# Nanobody mutations against a DHH family phosphoesterase

A glutamine in the loop between a short helix and a strand marked the middle of the site on this target, a DHH family phosphoesterase from Lactobacillales. The binder was a nanobody, numbered here sequentially along its chain. All structures and effects on binding were computed, and none of the designs was made or measured.

Target sequence: MTIYSTIIEKIREYDTIIIHRHQRPDPDAVGSQVGLQKLLQKNFPEKTIKVTGFNEPNLAWMAEMDQVSDQDYQGALVIVTDTANTARVDDDRYTQGDFLIKID

Starting nanobody: QVQLAESGGGLVQAGGSLRLSCAASGRDYSINPTGWFRQAPGKERDFVAGIGRSRGRPYYADSVKGRFTITRDNYKNTLYLQMDSLKPEDTAVYYCKGLASDLGGLFGEAVWGQGTLVTVSS

Modelled complex:
Amino acid sequence: MTIYSTIIEKIREYDTIIIHRHQRPDPDAVGSQVGLQKLLQKNFPEKTIKVTGFNEPNLAWMAEMDQVSDQDYQGALVIVTDTANTARVDDDRYTQGDFLIKID
Amino acid sequence: QVQLAESGGGLVQAGGSLRLSCAASGRDYSINPTGWFRQAPGKERDFVAGIGRSRGRPYYADSVKGRFTITRDNYKNTLYLQMDSLKPEDTAVYYCKGLASDLGGLFGEAVWGQGTLVTVSS
Repeated sequence: MTIYSTIIEKIREYDTIIIHRHQRPDPDAVGSQVGLQKLLQKNFPEKTIKVTGFNEPNLAWMAEMDQVSDQDYQGALVIVTDTANTARVDDDRYTQGDFLIKID
Repeated sequence: QVQLAESGGGLVQAGGSLRLSCAASGRDYSINPTGWFRQAPGKERDFVAGIGRSRGRPYYADSVKGRFTITRDNYKNTLYLQMDSLKPEDTAVYYCKGLASDLGGLFGEAVWGQGTLVTVSS
């Protein structure tokens, strides 16, 4: 089983997906996070797909993050975009879901 | 097949304190404890407190803020919950949650301890 097939399997498995990104994002990081949200929403309209992180004032014109409660993580897949191993993840709750995937 | 073990539960009077701890059994460093949950009889399992890996910043359910403190000892791979000013409504089985990670942390699956009972008498 490949890394990519595992990612696809987990996306299909969970009804709630919460997407994080690294701290101090640039426009590409916010764009990738929100772009993945929109892609998943289009392909899976019954799923709940939320994005979280600090709303940087200079990037608010692109998107604002969703309100994500602590309880939303129960039963959720968490995806961290645009960081695999070195950047600090924005919103420390990324470790509280049922499964975690880091992609870059 | 996890392997988180909670300890420190017991019976305490309202207003008292307890300290819970949670460690990965067998010193399995691929398992990282990350949070505390509790389940009162007849209720769903609720979030209590969590702590992040990147800065270790704690976060709490509103019902326990100011009374409970979560800390992590990264060297011992152990998570603690200091519970002060306990109330009868804190009575529950307390569970430690962690992530069992692989591939340098690219994937992580939630794992749970067996739970430790805390009973707060009035």

At the start, binder T34, Y59 and K97 hydrogen-bonded to that glutamine, target Q96. CDR3 paired backbone to backbone with target D98, L100 and K102. Each variant was compared with the template, the best design up to that point.

## L106Y

With L106Y in CDR3, predicted affinity increased. Tyrosine kept leucine's backbone hydrogen bond to target K102 and also reached target I3, possibly covering more of that nonpolar side chain. The variant became the template.

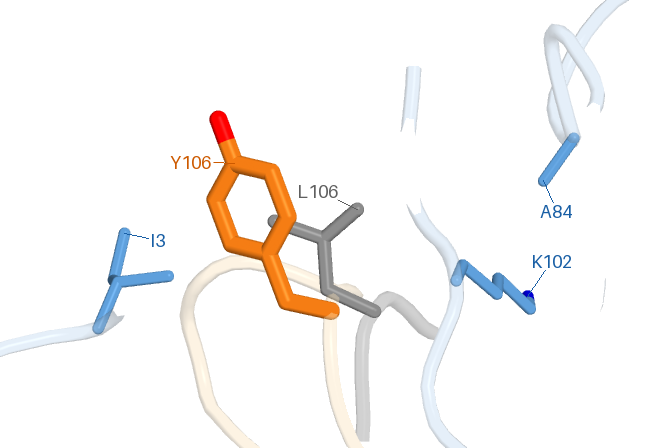
L106Y near target I3, A84 and K102, with the old side chain gray, the new one orange and target residues blue. Each close-up shows one of several predicted models, with close polar atoms joined by dashes; the discussion ignores those that don't recur across predictions.

## G56R/L99D

G56R in CDR2 and L99D in CDR3 ranked far lower and were dropped. The variant could not be placed reliably. Glycine had grazed target R88 and D92, while leucine had rested against target T95 and L100. Burying a carboxylate or bringing arginine near R88 could each have been costly.

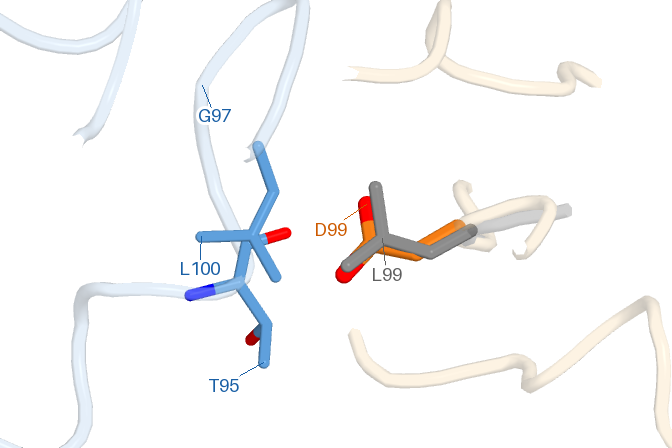
L99D, laid onto the template's pose, with target T95, G97 and L100.

## G35H/Y106R/F107M

Combining G35H in CDR1 with Y106R/F107M in CDR3 made binding much less likely, by the model, and left the pose uncertain. In the template, which stayed, G35 skimmed target Q96, Y106 met I3, and F107 nestled among I3, T6, I7, F99 and I101. Losing aromatic cover of that largely hydrophobic patch was plausibly harmful, though no mutation was isolated.

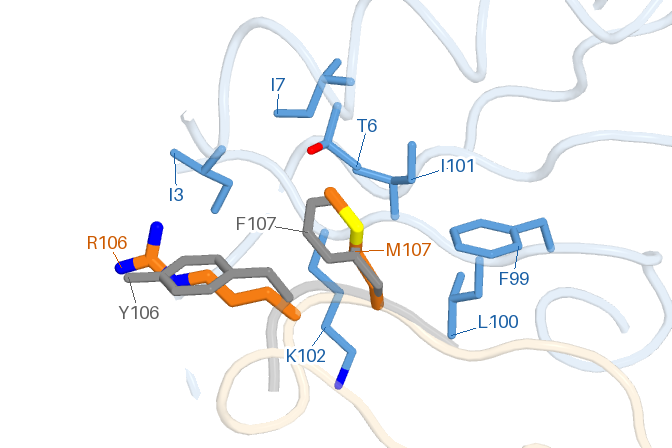
F107M and Y106R with target I3, T6, I7 and F99 through K102.

## S54D/R57T

The CDR2 pair S54D/R57T ranked higher and was carried forward. Position 54 lost its light touch on target R88, and position 57 went from a hydrogen bond involving backbone with target D92 to a glancing contact. Framework F47 gained a backbone hydrogen bond to target Q71. These contacts did not clearly explain the gain.

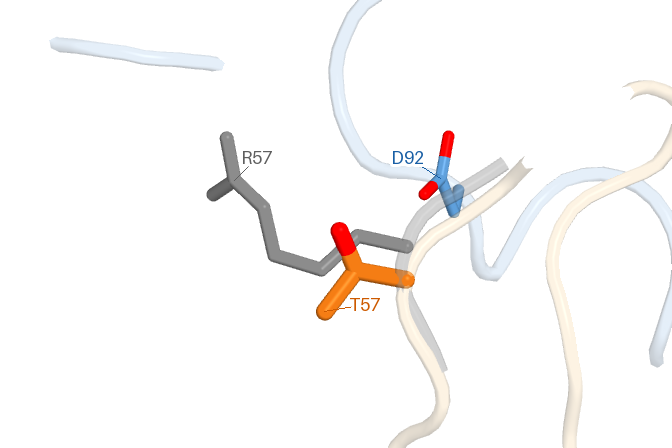
R57T beside target D92.

## Y106L

Reverting CDR3 with Y106L left predicted affinity about the same, and tyrosine was retained. The contact with target I3 disappeared while the backbone bond to K102 survived. Tyrosine's earlier advantage therefore seemed to depend on the surrounding design.

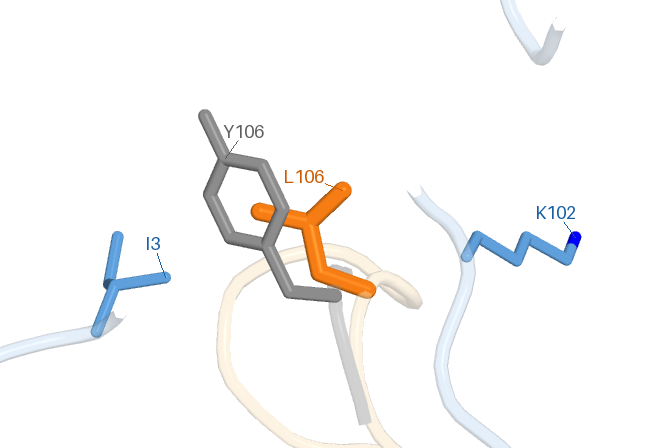
Y106L with target I3 and K102.

## G52S

Predicted affinity decreased with G52S in CDR2, so glycine stayed. Serine turned a faint contact with target D92 into packing and a hydrogen bond. However, binder R55 approached the similarly charged target R88, F47 lost its bond to Q71, and K97 stopped leaning on Q96. The new bond apparently did not repay the rearrangement.

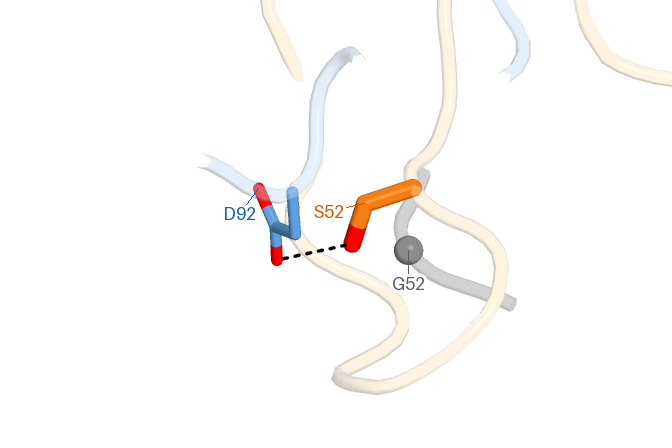
G52S beside target D92.

## G108I

G108I in CDR3 ranked far lower and was discarded. Glycine had paired with the backbone of target L100, whereas the isoleucine variant had no dependable pose. A branched side chain probably could not fit where the chains ran so close.

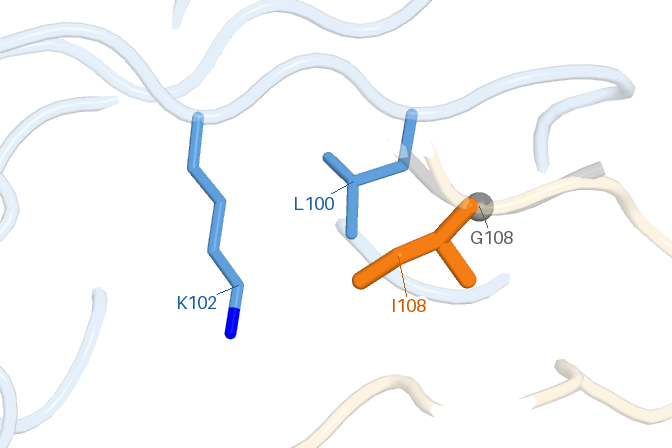
G108I near target L100 and K102.

## Y59E

The CDR2 mutation Y59E was less likely to bind, by the model, and was not kept. Tyrosine had lain against target D92, R93 and Q96, hydrogen-bonding to the last. Glutamate still touched R93 but gave up the others and sat against the acidic D70. Repulsion and lost packing may have outweighed new backbone bonds elsewhere in CDR2.

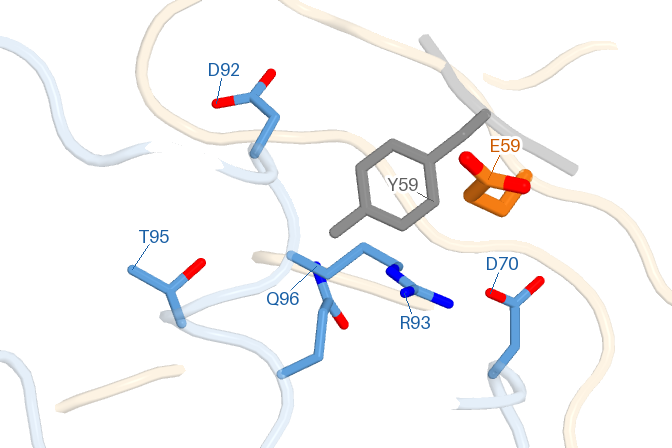
Y59E among target D70, D92, R93, T95 and Q96.

## T34N/R53S/Y106L

T34N/R53S/Y106L, spanning all three CDRs, ranked level with the template, which stayed. Asparagine traded packing against target T95 for a hydrogen bond to its backbone and remained bonded to Q96. Serine removed a positive charge near target K102, bonded to D92 and touched Y94 and T95. Losses may have offset this: leucine no longer reached I3, F47 left D70 and Q71, and Y59 lost its bond to Q96.

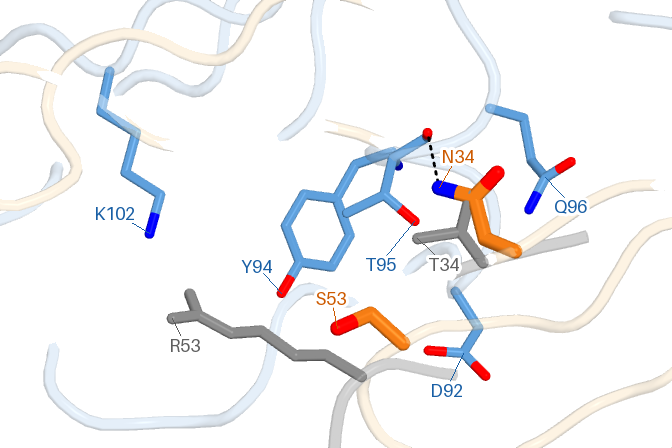
R53S and T34N with target D92, Y94, T95, Q96 and K102.

## R53G/T57I/Y59P

Predicted affinity increased with R53G/T57I/Y59P in CDR2, which became the template. Glycine removed the like-charge pairing with target K102, I57 gained a backbone hydrogen bond to D92, and proline kept only tyrosine's contact with R93. Binder T34 and I51 formed new bonds to target T95, and F47 settled against Q96 while losing Q71. The combination seemed to improve the fit around T95 and Q96, but no single mutation could be credited.

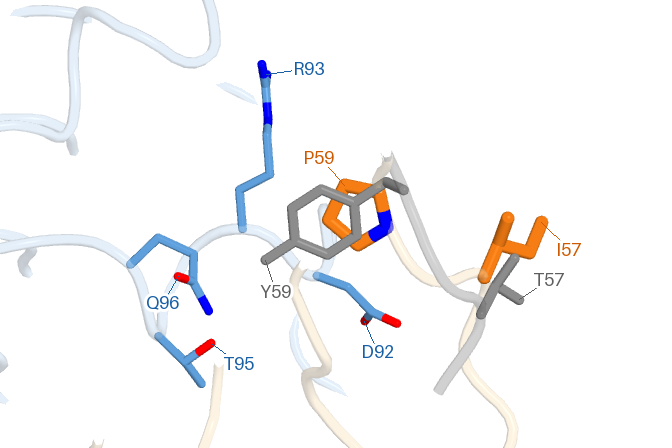
Y59P and T57I with target D92, R93, T95 and Q96.

## P59Y/L99M

P59Y in CDR2 with L99M in CDR3 ranked lower and was set aside. Tyrosine regained its bond to target Q96 and touched D70, and binder R55 formed a salt bridge with D92. Methionine, however, kept T95 without reaching L100. The recently gained contacts of T34, I51 and F47 with target T95 and Q96 also vanished, and perhaps mattered more.

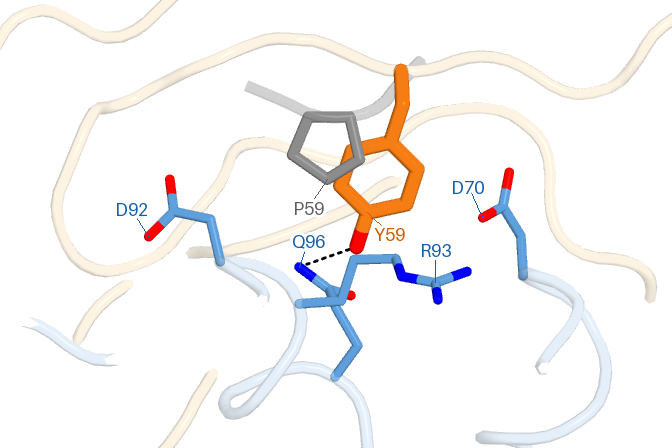
P59Y with target D70, D92, R93 and Q96.

## R55Y

R55Y in CDR2 made no appreciable difference to the ranking and was not adopted. Arginine had only brushed target R88 and tyrosine found no lasting partner, suggesting a peripheral position.

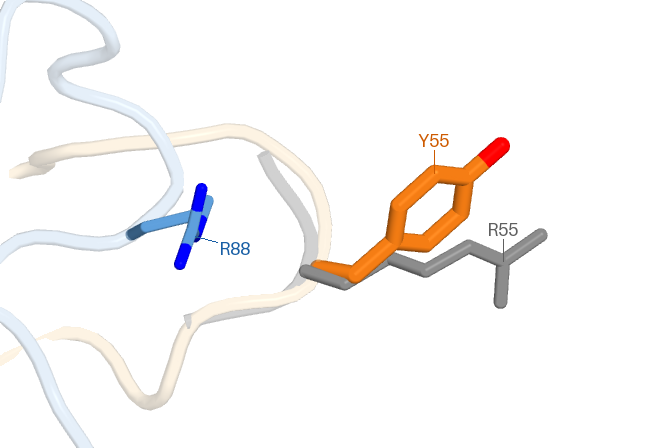
R55Y near target R88.

## T34D/D102E

With T34D in CDR1 and D102E in CDR3, predicted affinity decreased sharply, and the template stood. Threonine had packed against target T95 and bonded to both T95 and Q96, whereas aspartate scarcely met T95. Binder I51 and K97 also lost bonds to these residues. Neither side chain at binder position 102 held a steady contact, so suspicion fell on the new charge at 34.

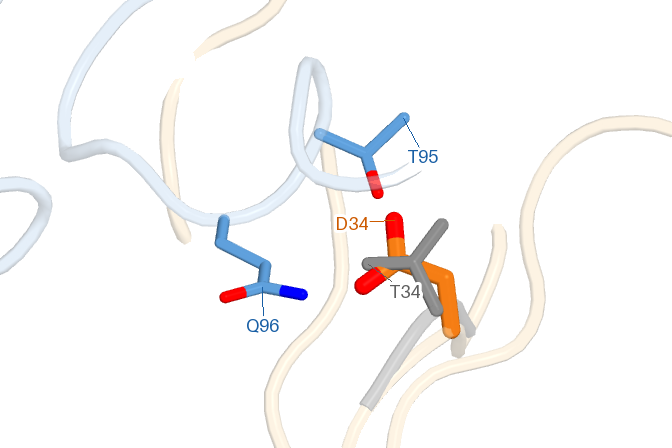
T34D beside target T95 and Q96.

## I31V/L99M/E109V

I31V in CDR1 plus L99M/E109V in CDR3 was far less likely to bind, by the model, and was rejected. Position 31 stayed off the interface, and V109 touched target F99 as glutamate had. Methionine again missed target L100, and the same T34, I51 and F47 contacts were lost, despite a new salt bridge from binder K97 to target D98. The recurrence implicated L99M without isolating it.

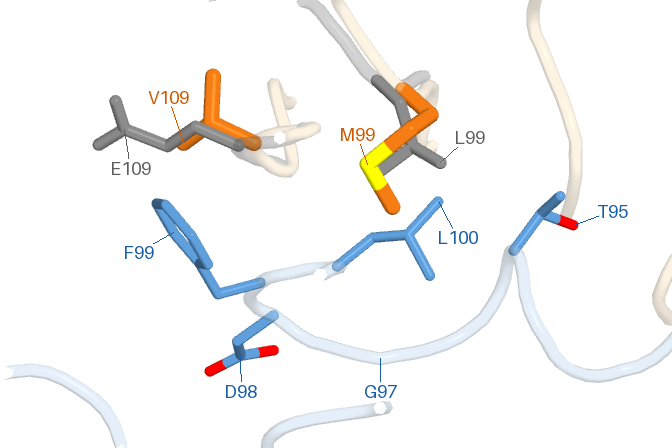
L99M and E109V with target T95, G97, D98, F99 and L100.

## G35A

G35A in CDR1 ranked lower, so glycine remained. Both residues only skirted target Q96, but with alanine F47 lost D70 and Q96, I51 lost its bond to T95, and binder D54 neared the acidic target D91. Even a methyl group seemed to disturb the fit, and a K97 salt bridge to D98 did not compensate.

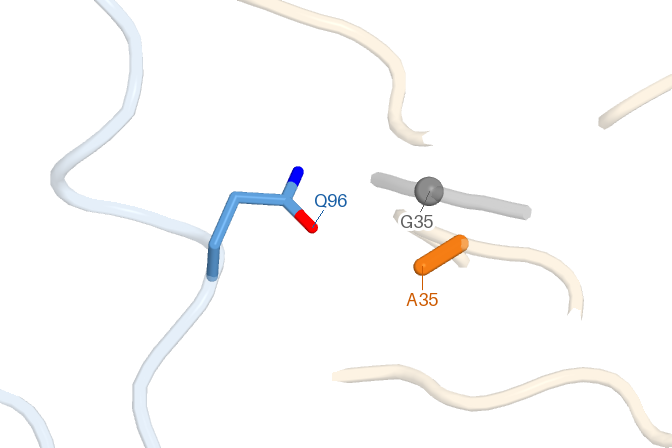
G35A beside target Q96.

## D102E

Alone, D102E in CDR3 left the ranking essentially unchanged and was not kept. Glutamate grazed target F99 where aspartate had no steady contact, and Y106 and F107 slipped off I3. This pointed to T34D as the main cause of the earlier pair's large drop.

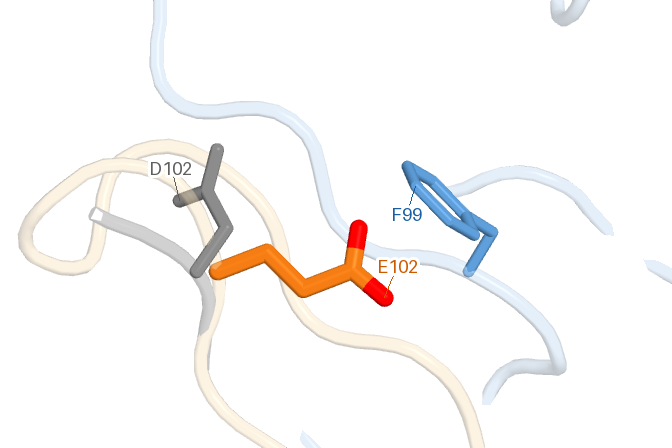
D102E near target F99.

## The resulting design

The best design carried R53G/S54D/R57I/Y59P/L106Y. It ranked far higher than the start, and its predicted interface was confident.

Final nanobody: QVQLAESGGGLVQAGGSLRLSCAASGRDYSINPTGWFRQAPGKERDFVAGIGGDRGIPPYADSVKGRFTITRDNYKNTLYLQMDSLKPEDTAVYYCKGLASDLGGYFGEAVWGQGTLVTVSS

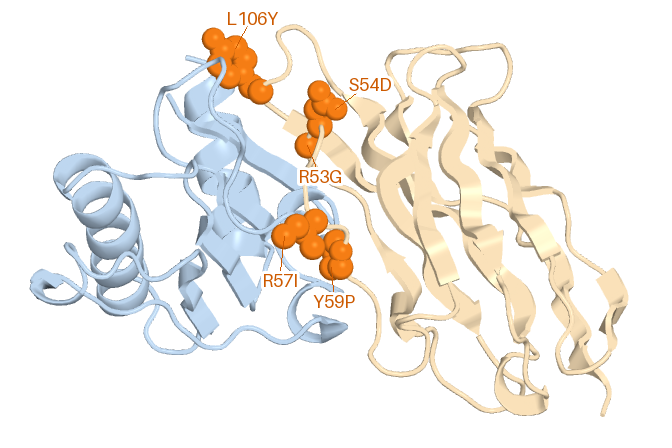
The final complex, with the target pale blue, the binder pale orange and side chains that differ from the start as orange spheres.

## What the target wants from a binder

The predictions favored CDR3 backbone pairing with target D98, L100 and K102, with glycine at binder 108. Every template set F107 against the patch around target I7, F99 and I101, while position 106 accepted tyrosine or leucine.

Around target T95 and Q96, they favored a neutral hydrogen-bonding residue at binder 34, glycine at 35 and leucine at 99, supported by F47, I51 and K97. Near target D92 and R93, they favored G52 and, as a set, G53, I57 and P59.

The model disfavored acidic residues at binder 59 and probably 34, and added bulk at 35, 52 or 108. New hydrogen bonds or salt bridges did not raise predicted affinity in variants that weakened the contacts around T95 and Q96.